User: The target is a bacterial cupin domain-containing protein.

Target sequence: MWRLYSGDDGQSHFEELRPPTGPLENSPMQAATGITFRQSEPGEFIDFHVAPRRQYVITLAGYVEIGLGDGTSKVLGPGDVMLAEDLTGKGHTTRIVGRETRLSVAVPLA

Starting minibinder sequence: SLAPLTAAQVRRTLAVMEAAVVEVERTGTREAIRRAKDDVTMFAKNFRRHGDRDALARLEALGRRLPGQ

Predicted starting complex, target first:
């Protein structure tokens, strides 16, 4: 699980979020404003942009490359969860990769 | 805090690349070739930035399966 956030350098960064590891542990409940299901095709590309609001993005099928201003990236696929909260600065790129249609869910937070 | 490229990320990226190459071999369409070549280019950029020479070599081997254009 990954957090995408704005650094003091005006760039987006990844931070790994680890799930609870003890017995009977759940994450705290978080209020959400809605849920959106999204479909995108390989080759689709959005150049540098910020997250529109704090939201979880969950990939259900297919693969996306999330690129950072320093030229690094991550490929997210089925079962990956990203907390997108890079609300300022340069932001990130979004590129649908591979050969499969990407199915994803966005859950904006209150 | 630091999110380096993990072994799991390398394996996933290479698997995604191989699937794209296999699609080119199956269909041979101009669009499939273009997308696969874009994937090779961008995945290689990431592996170079992380300094992962083994991952880069594996990626380049997959890229050599694509038609020369």
């Amino acid at each position: 699980m990954w957090r995408l956030y704005s650094g003091d350098d005006g760039q987006s960064h990844f931070e790994e979020l680890r799930p609870p590891t003890g017995p009977l542990e759940n994450s705290p409940m978080q209020a959400a404003t809605g849920i959106t299901f999204r479909q995108s095709e390989p080759g689709e590309f959005i150049d540098f942009h910020v997250a529109p609001r704090r939201q979880y993005v969950i990939t259900l099928a297919g693969y996306v490359e999330i690129g950072l201003g320093d030229g690094t990236s991550k490929v997210l696929g089925p079962g990956d969860v990203m907390l997108a909260e890079d609300l300022t600065g340069k932001g990130h790129t979004t590129r649908i990769v591979g050969r499969e249609t990407r199915l994803s869910v966005a859950v904006p937070l209150a | 805090s630091l999110a380096p490229l993990t072994a799991a990320q390398v394996r996933r990226t290479l698997a995604v690349m191989e699937a794209a190459v296999v699609e080119v071999e199956r269909t041979g369409t101009r669009e499939a070739i273009r997308r696969a070549k874009d994937d090779v280019t961008m995945f290689a950029k990431n592996f170079r930035r992380h300094g992962d020479r083994d991952a880069l070599a594996r990626l380049e081997a997959l890229g050599r399966r694509l038609p020369g254009q």

Reply: Every structure and binding outcome here is predicted by computation rather than measured.

User: What does A19→G do in the binder's first helix?

Reply: Predicted binding is improved. A19 rests against target R99, which glycine only grazes. Binder E23 also loses its salt bridge to R99, while binder R26 no longer sits close to that like charge. Relief of this repulsion may contribute to the gain. The variant becomes the working design.

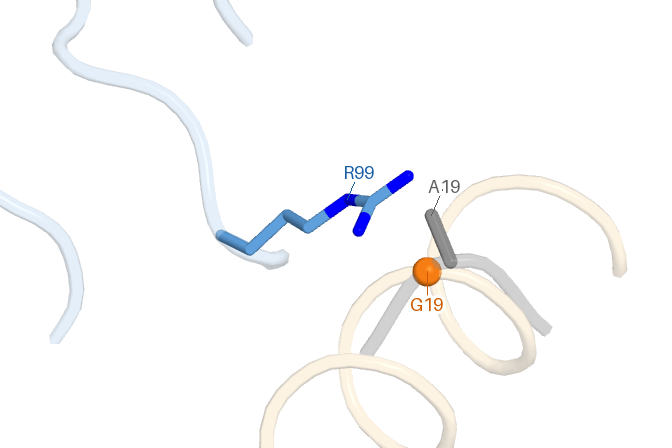
A19→G beside target R99, with the old side chain in gray, the new in orange and target residues in blue. Each close-up shows one of several predicted models, with close polar atoms joined by dashes; the description keeps to bonds found in a majority of the models.

User: What about Q9→E in the first helix with N46→H in the second?

Reply: The pair greatly underperforms the working design in silico. Binder Q9 hydrogen-bonds to the backbone of target V75, and binder N46 fits against target T72 and S73, bonding to the S73 backbone. The variant cannot be placed reliably, so its new contacts are unknown, and this comparison does not separate the two substitutions. Neither is kept.

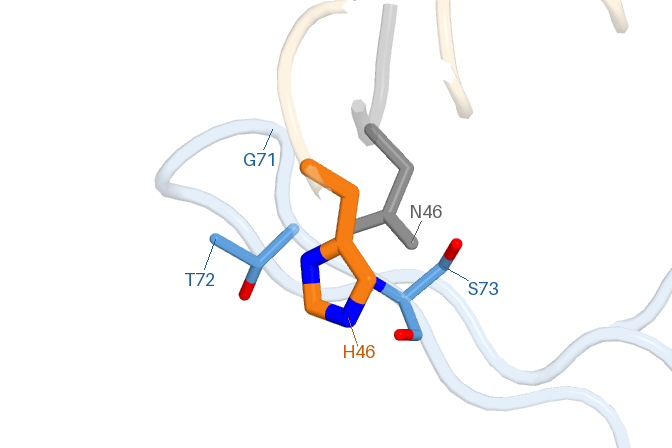
N46→H with target G71, T72 and S73.

User: How does R35→L in the second helix fare?

Reply: It is predicted to be very harmful. Binder R35 lies against target P42 and G43, and with leucine there is no dependable bound arrangement. A branched hydrophobic side chain may suit this spot poorly, though the contacts do not establish why. R35 stays.

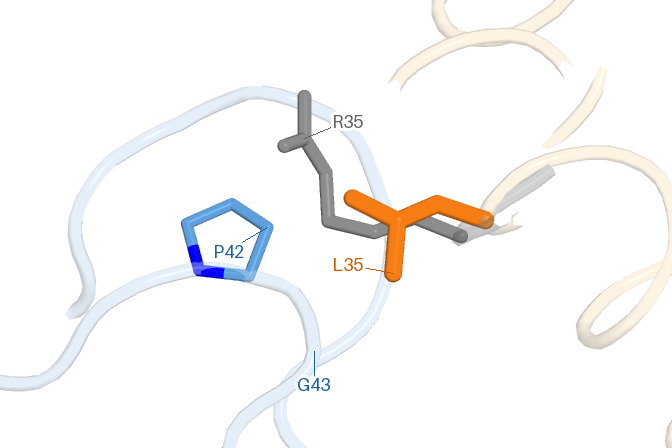
R35→L near target P42 and G43.

User: And R49→N, farther along that helix?

Reply: Predicted binding is essentially unchanged. Binder R49 hydrogen-bonds to the backbone of target D70 and leans on G71, whereas asparagine bonds to the G71 backbone. One backbone bond plausibly stands in for the other. With no gain, the working design keeps R49.

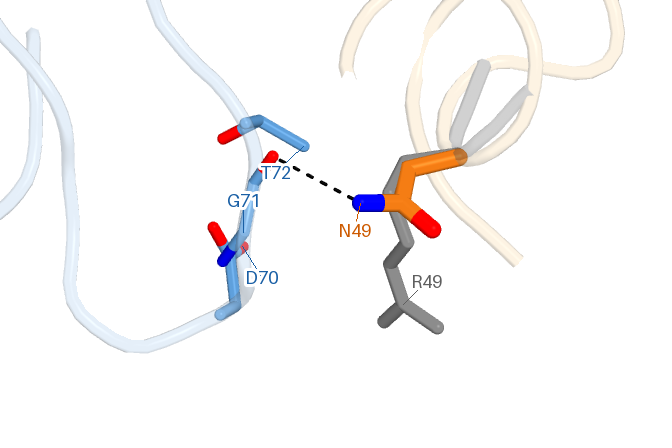
R49→N alongside target D70, G71 and T72.

User: What happens with Q9→L and R35→S, one in each helix?

Reply: By the model, this variant is far less likely to bind, and it is set aside. Leucine cannot reproduce a glutamine side chain's hydrogen bond to the target V75 backbone, and serine has much less reach than arginine toward target P42 and G43. Either change could matter, but the complex is too uncertain to show what replaces those contacts.

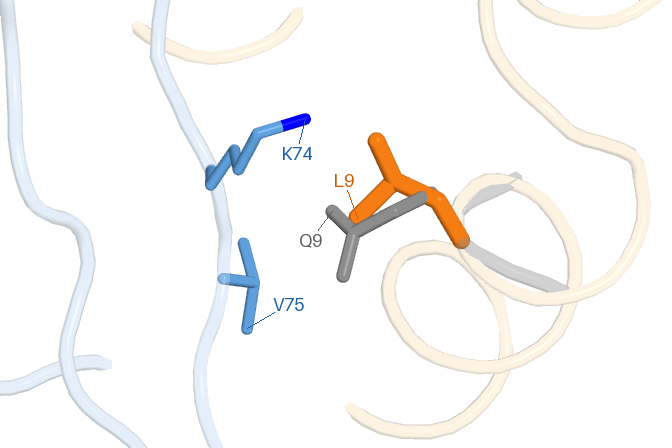
Q9→L overlaid on the earlier design's pose, with target K74 and V75.

User: Suppose the second helix takes both F43→Q and H50→N?

Reply: Predicted binding is sharply reduced. Binder F43 covers target E65, V75 and V97, and binder H50 touches target T72, while the variant has no trustworthy placement. Putting a polar amide against two valines could cost hydrophobic packing, although the effect of H50→N cannot be separated out. Both are dropped.

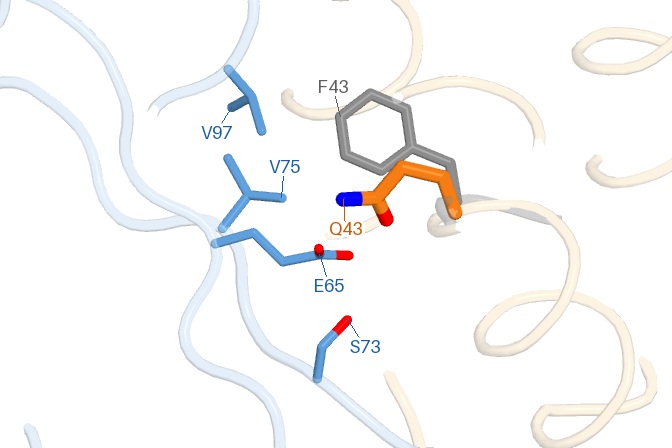
F43→Q laid onto the earlier design's pose, among target E65, S73, V75 and V97.

User: What does N46→L do by itself?

Reply: It underperforms by a wide margin in silico and is not kept. Leucine is close to asparagine in size but lacks the amide that can bond to the backbone of target S73. Leaving that strand's polar backbone without a partner may be part of the cost, though no reliable complex is available to show it.

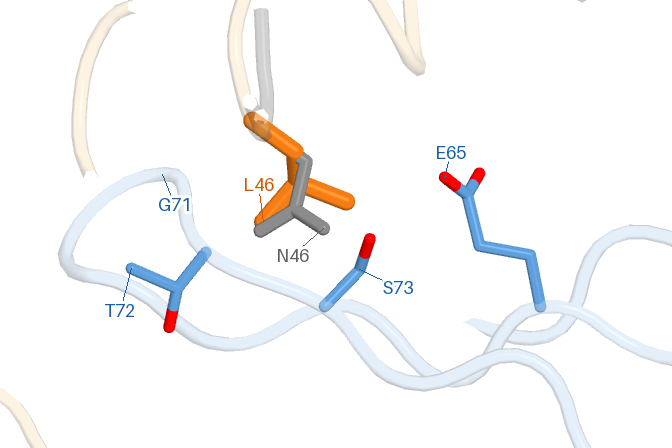
N46→L superimposed on the earlier design's pose, with target E65, G71, T72 and S73.

User: How about D39→V in the second helix?

Reply: The substitution is predicted to be highly harmful. Binder D39 sits against target V97 and hydrogen-bonds to the G98 backbone. Valine's side chain cannot make such a bond and is also a poor helix former, either of which might explain why the model no longer settles on a binding position. D39 remains.

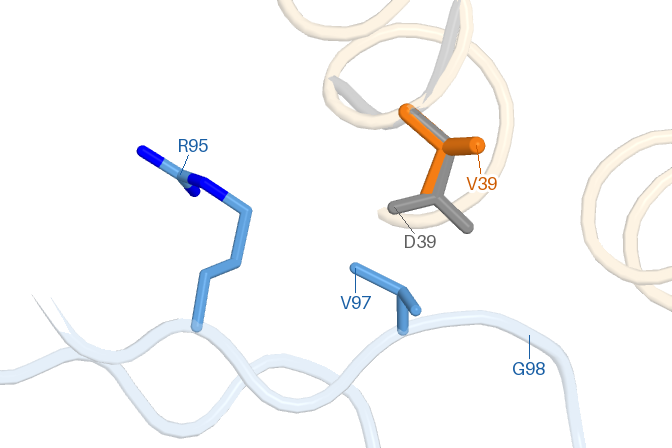
D39→V set onto the earlier design's pose, beside target R95, V97 and G98.

User: What comes of R12→K in the first helix plus F43→L in the second?

Reply: Binding becomes much less likely, by the model, with no well-defined complex. Binder R12 lies along target Y63 and V75, bonds to the V75 backbone and forms a salt bridge with D80. Lysine keeps the charge but lacks arginine's broad hydrogen-bonding group, while leucine offers the target valines less surface than F43. Either could be responsible, and neither is carried forward.

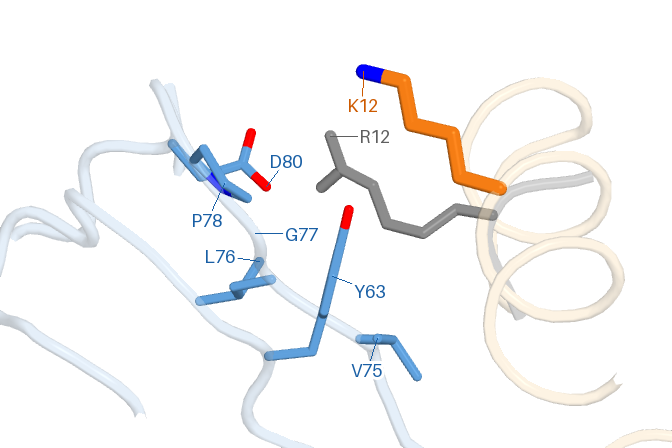
R12→K overlaid on the earlier design's pose, with target residues including Y63, V75 and D80.

User: And N46→S?

Reply: Predicted binding is greatly reduced. Serine still touches target T72 and bonds to the S73 backbone, and it even adds a hydrogen bond to S73, but asparagine's packing against S73 is gone. This suggests that fit matters here as well as hydrogen bonding, although the contacts do not fully explain so large a drop. N46 is retained.

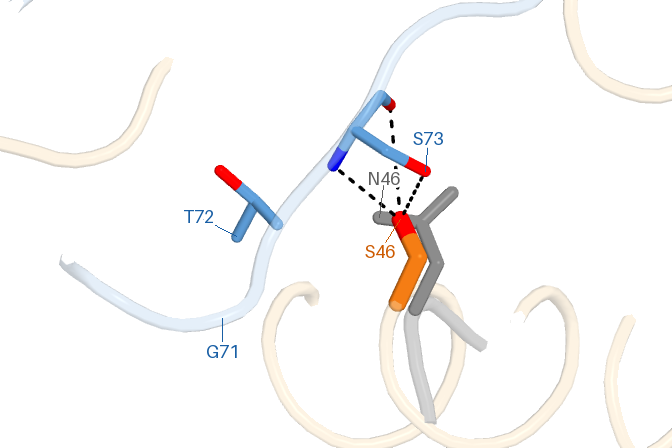
N46→S facing target G71, T72 and S73.

User: What does N46→H do without Q9→E?

Reply: Alone, it is still predicted to be very harmful, so it is discarded. The binder's placement becomes uncertain, perhaps because the larger ring cannot match asparagine's fit against target T72 and S73. This substitution could account for the earlier pair's result, which leaves the effect of Q9→E unknown.

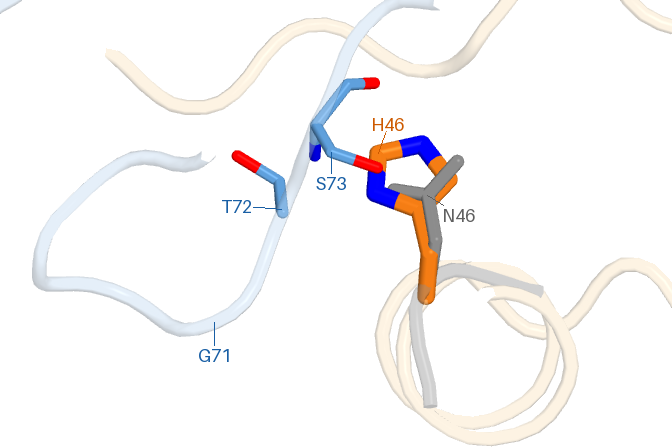
N46→H laid onto the earlier design's pose, near target G71, T72 and S73.

User: What about T6→S in the binder's opening loop with V22→L in the first helix?

Reply: This variant outperforms the working design in silico. Neither threonine nor serine at position 6 makes lasting contact with the target, and both valine and leucine at 22 only brush target R99, so these contacts do not explain the gain. Leucine's greater preference for helices might help, but neither substitution can be credited alone. Both join A19→G in the working design.

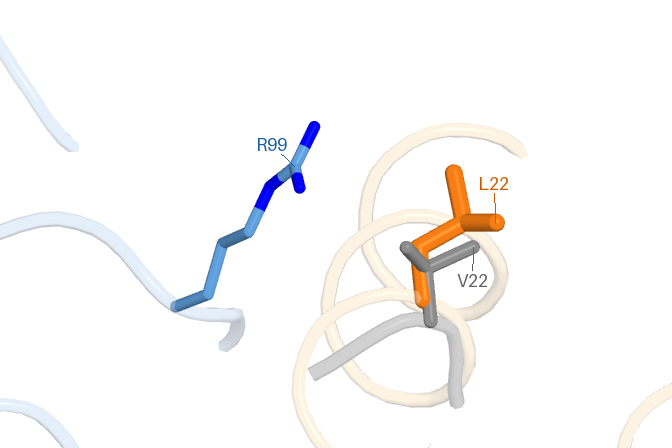
V22→L next to target R99.

User: How does D39→W compare with that design?

Reply: It underperforms severely in silico and is left out. In this working design, binder D39 forms a salt bridge with target R95 as well as meeting V97 and the G98 backbone. Tryptophan gives no credible docking. As with valine, the likely problem is the loss of a small polar group suited to this site, here with added bulk.

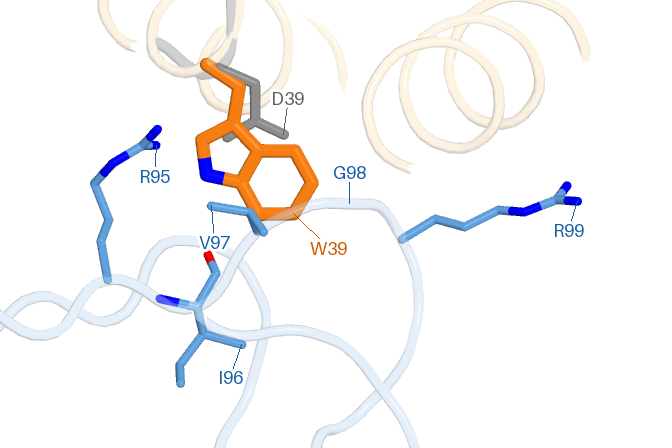
D39→W superimposed on the earlier design's pose, with target R95 through R99.

User: What is the effect of R35→A?

Reply: It is predicted to be harmless, but brings no gain and is not adopted. Alanine scarcely reaches target P42 and G43. Binder D39 loses its salt bridge to target R95, while binder E23 regains one to target R99 and binder R26 again approaches that like charge. Arginine's packing thus looks dispensable in this design, so the earlier R35→L result may reflect a difficulty with leucine itself.

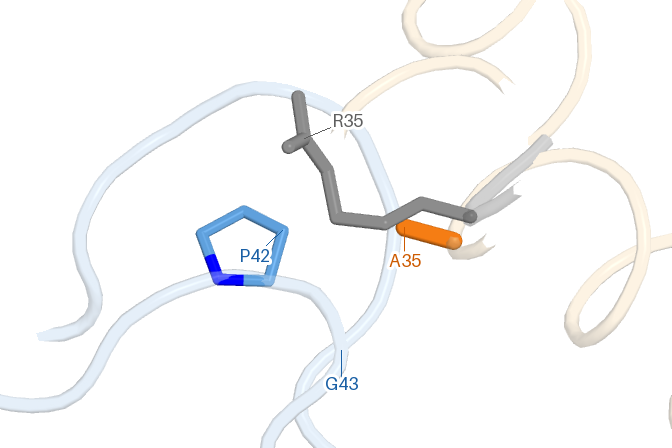
R35→A beside target P42 and G43.

User: And R12→E?

Reply: Predicted binding is steeply reduced, and the model cannot position the binder with confidence. Glutamate would put a negative charge where R12 pairs with target D80, probably turning attraction into repulsion, and its shorter chain would cover less of target Y63 and V75. R12 stays.

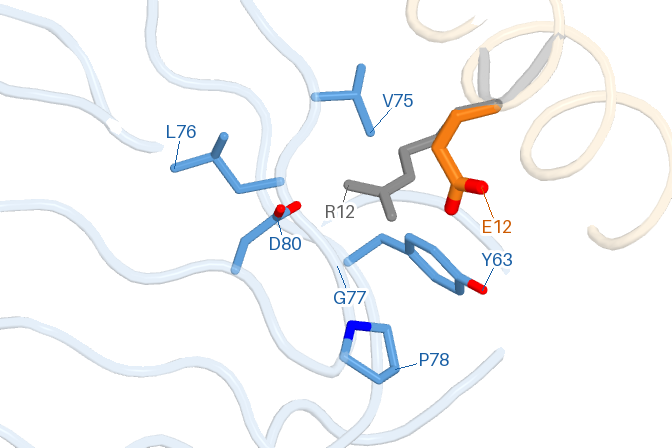
R12→E set onto the earlier design's pose, with target residues including Y63, V75 and D80.

User: What if R12→K is combined with F43→W?

Reply: The model makes this variant far less likely to bind, and its contacts are unresolved. Lysine may not reproduce arginine's bonds to target V75 and D80, and tryptophan may crowd the target E65, V75 and V97 patch that F43 occupies. Both variants containing R12→K fare poorly, but both also alter F43, so the cause remains open. The pair is dropped.

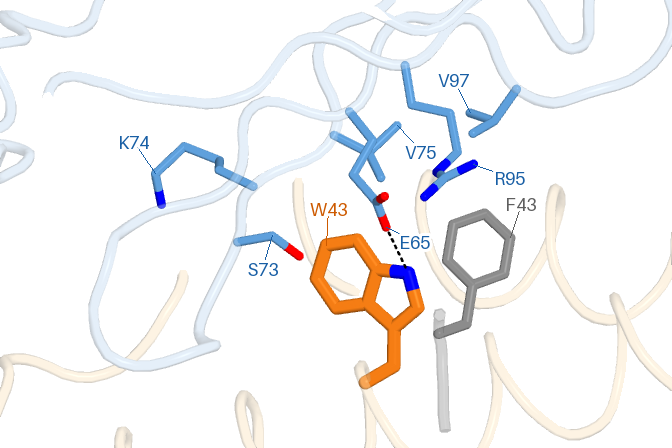
F43→W amid target residues including E65, V75 and V97.

User: How does M42→N in the second helix do?

Reply: Predicted binding stays about the same. Methionine rests against target R95, and the shorter, polar asparagine does too, suggesting that this contact does not require a hydrophobic side chain. The working design keeps M42.

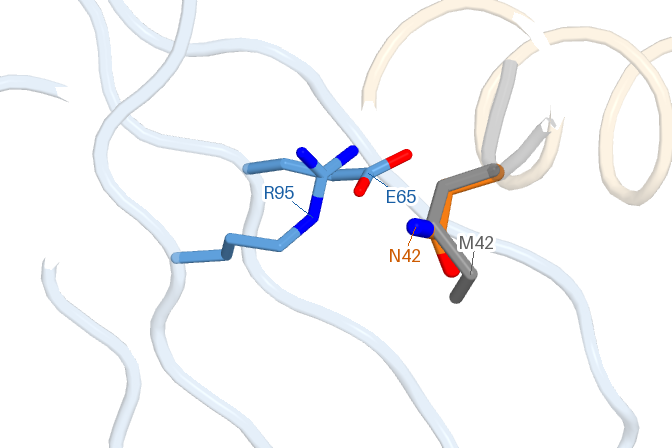
M42→N with target E65 and R95.

User: What about R12→G and A20→G, both in the first helix?

Reply: Together they are predicted to be strongly harmful, and neither is kept. The glycines remove the R12 side chain that engages target Y63, V75 and D80 and the A20 methyl that meets target G98. They may also loosen the helix. No convincing complex emerges, and the share of each substitution is unknown.

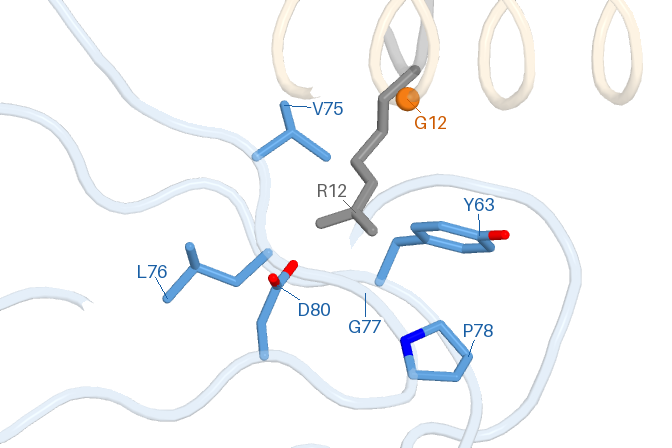
R12→G near target residues including Y63, V75 and D80.

User: Which design comes out best overall?

Reply: The one carrying T6→S, A19→G and V22→L, whose predicted binding is greatly improved over the start and whose interface is modelled with confidence.

Final sequence: SLAPLSAAQVRRTLAVMEGAVLEVERTGTREAIRRAKDDVTMFAKNFRRHGDRDALARLEALGRRLPGQ

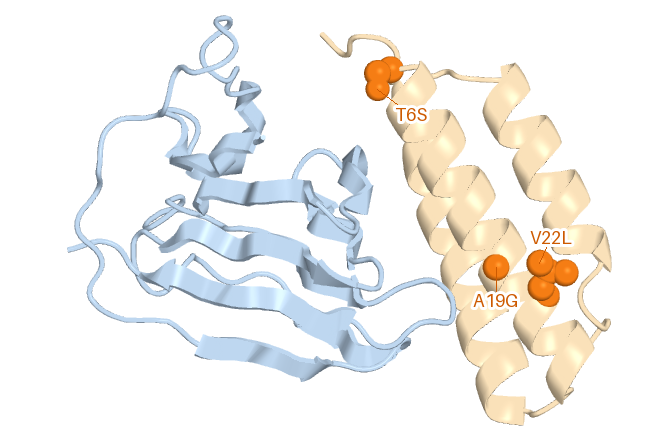
The whole final complex, with the target in pale blue, the binder in pale orange and side chains that differ from the start as orange spheres.

User: What does this target want from a binder?

Reply: The predictions favor two helices that cover target Y63, V75 and V97, flanked by closely fitting polar contacts. Single substitutions give the clearest support to three binder residues: a positively charged R12 reaching target D80, a small acidic D39 by target R95 and G98, and a compact amide, N46, against target T72 and S73. Binder T13, V16 and the aromatic F43 cover the hydrophobic patch, and Q9 bonds to the target V75 backbone. The case for these is less direct, since F43 and Q9 change only in pairs, and T13 and V16 never change.

There is more modelled freedom at binder positions 42 and 49, which accept asparagine, and at 35, which accepts alanine. The gains come from the periphery, with glycine at 19 and with serine at 6 and leucine at 22 together. The predictions favor exploring such edges while avoiding a negative charge at 12, leucine at 35, hydrophobic replacements at 39, and histidine, leucine or even serine at 46.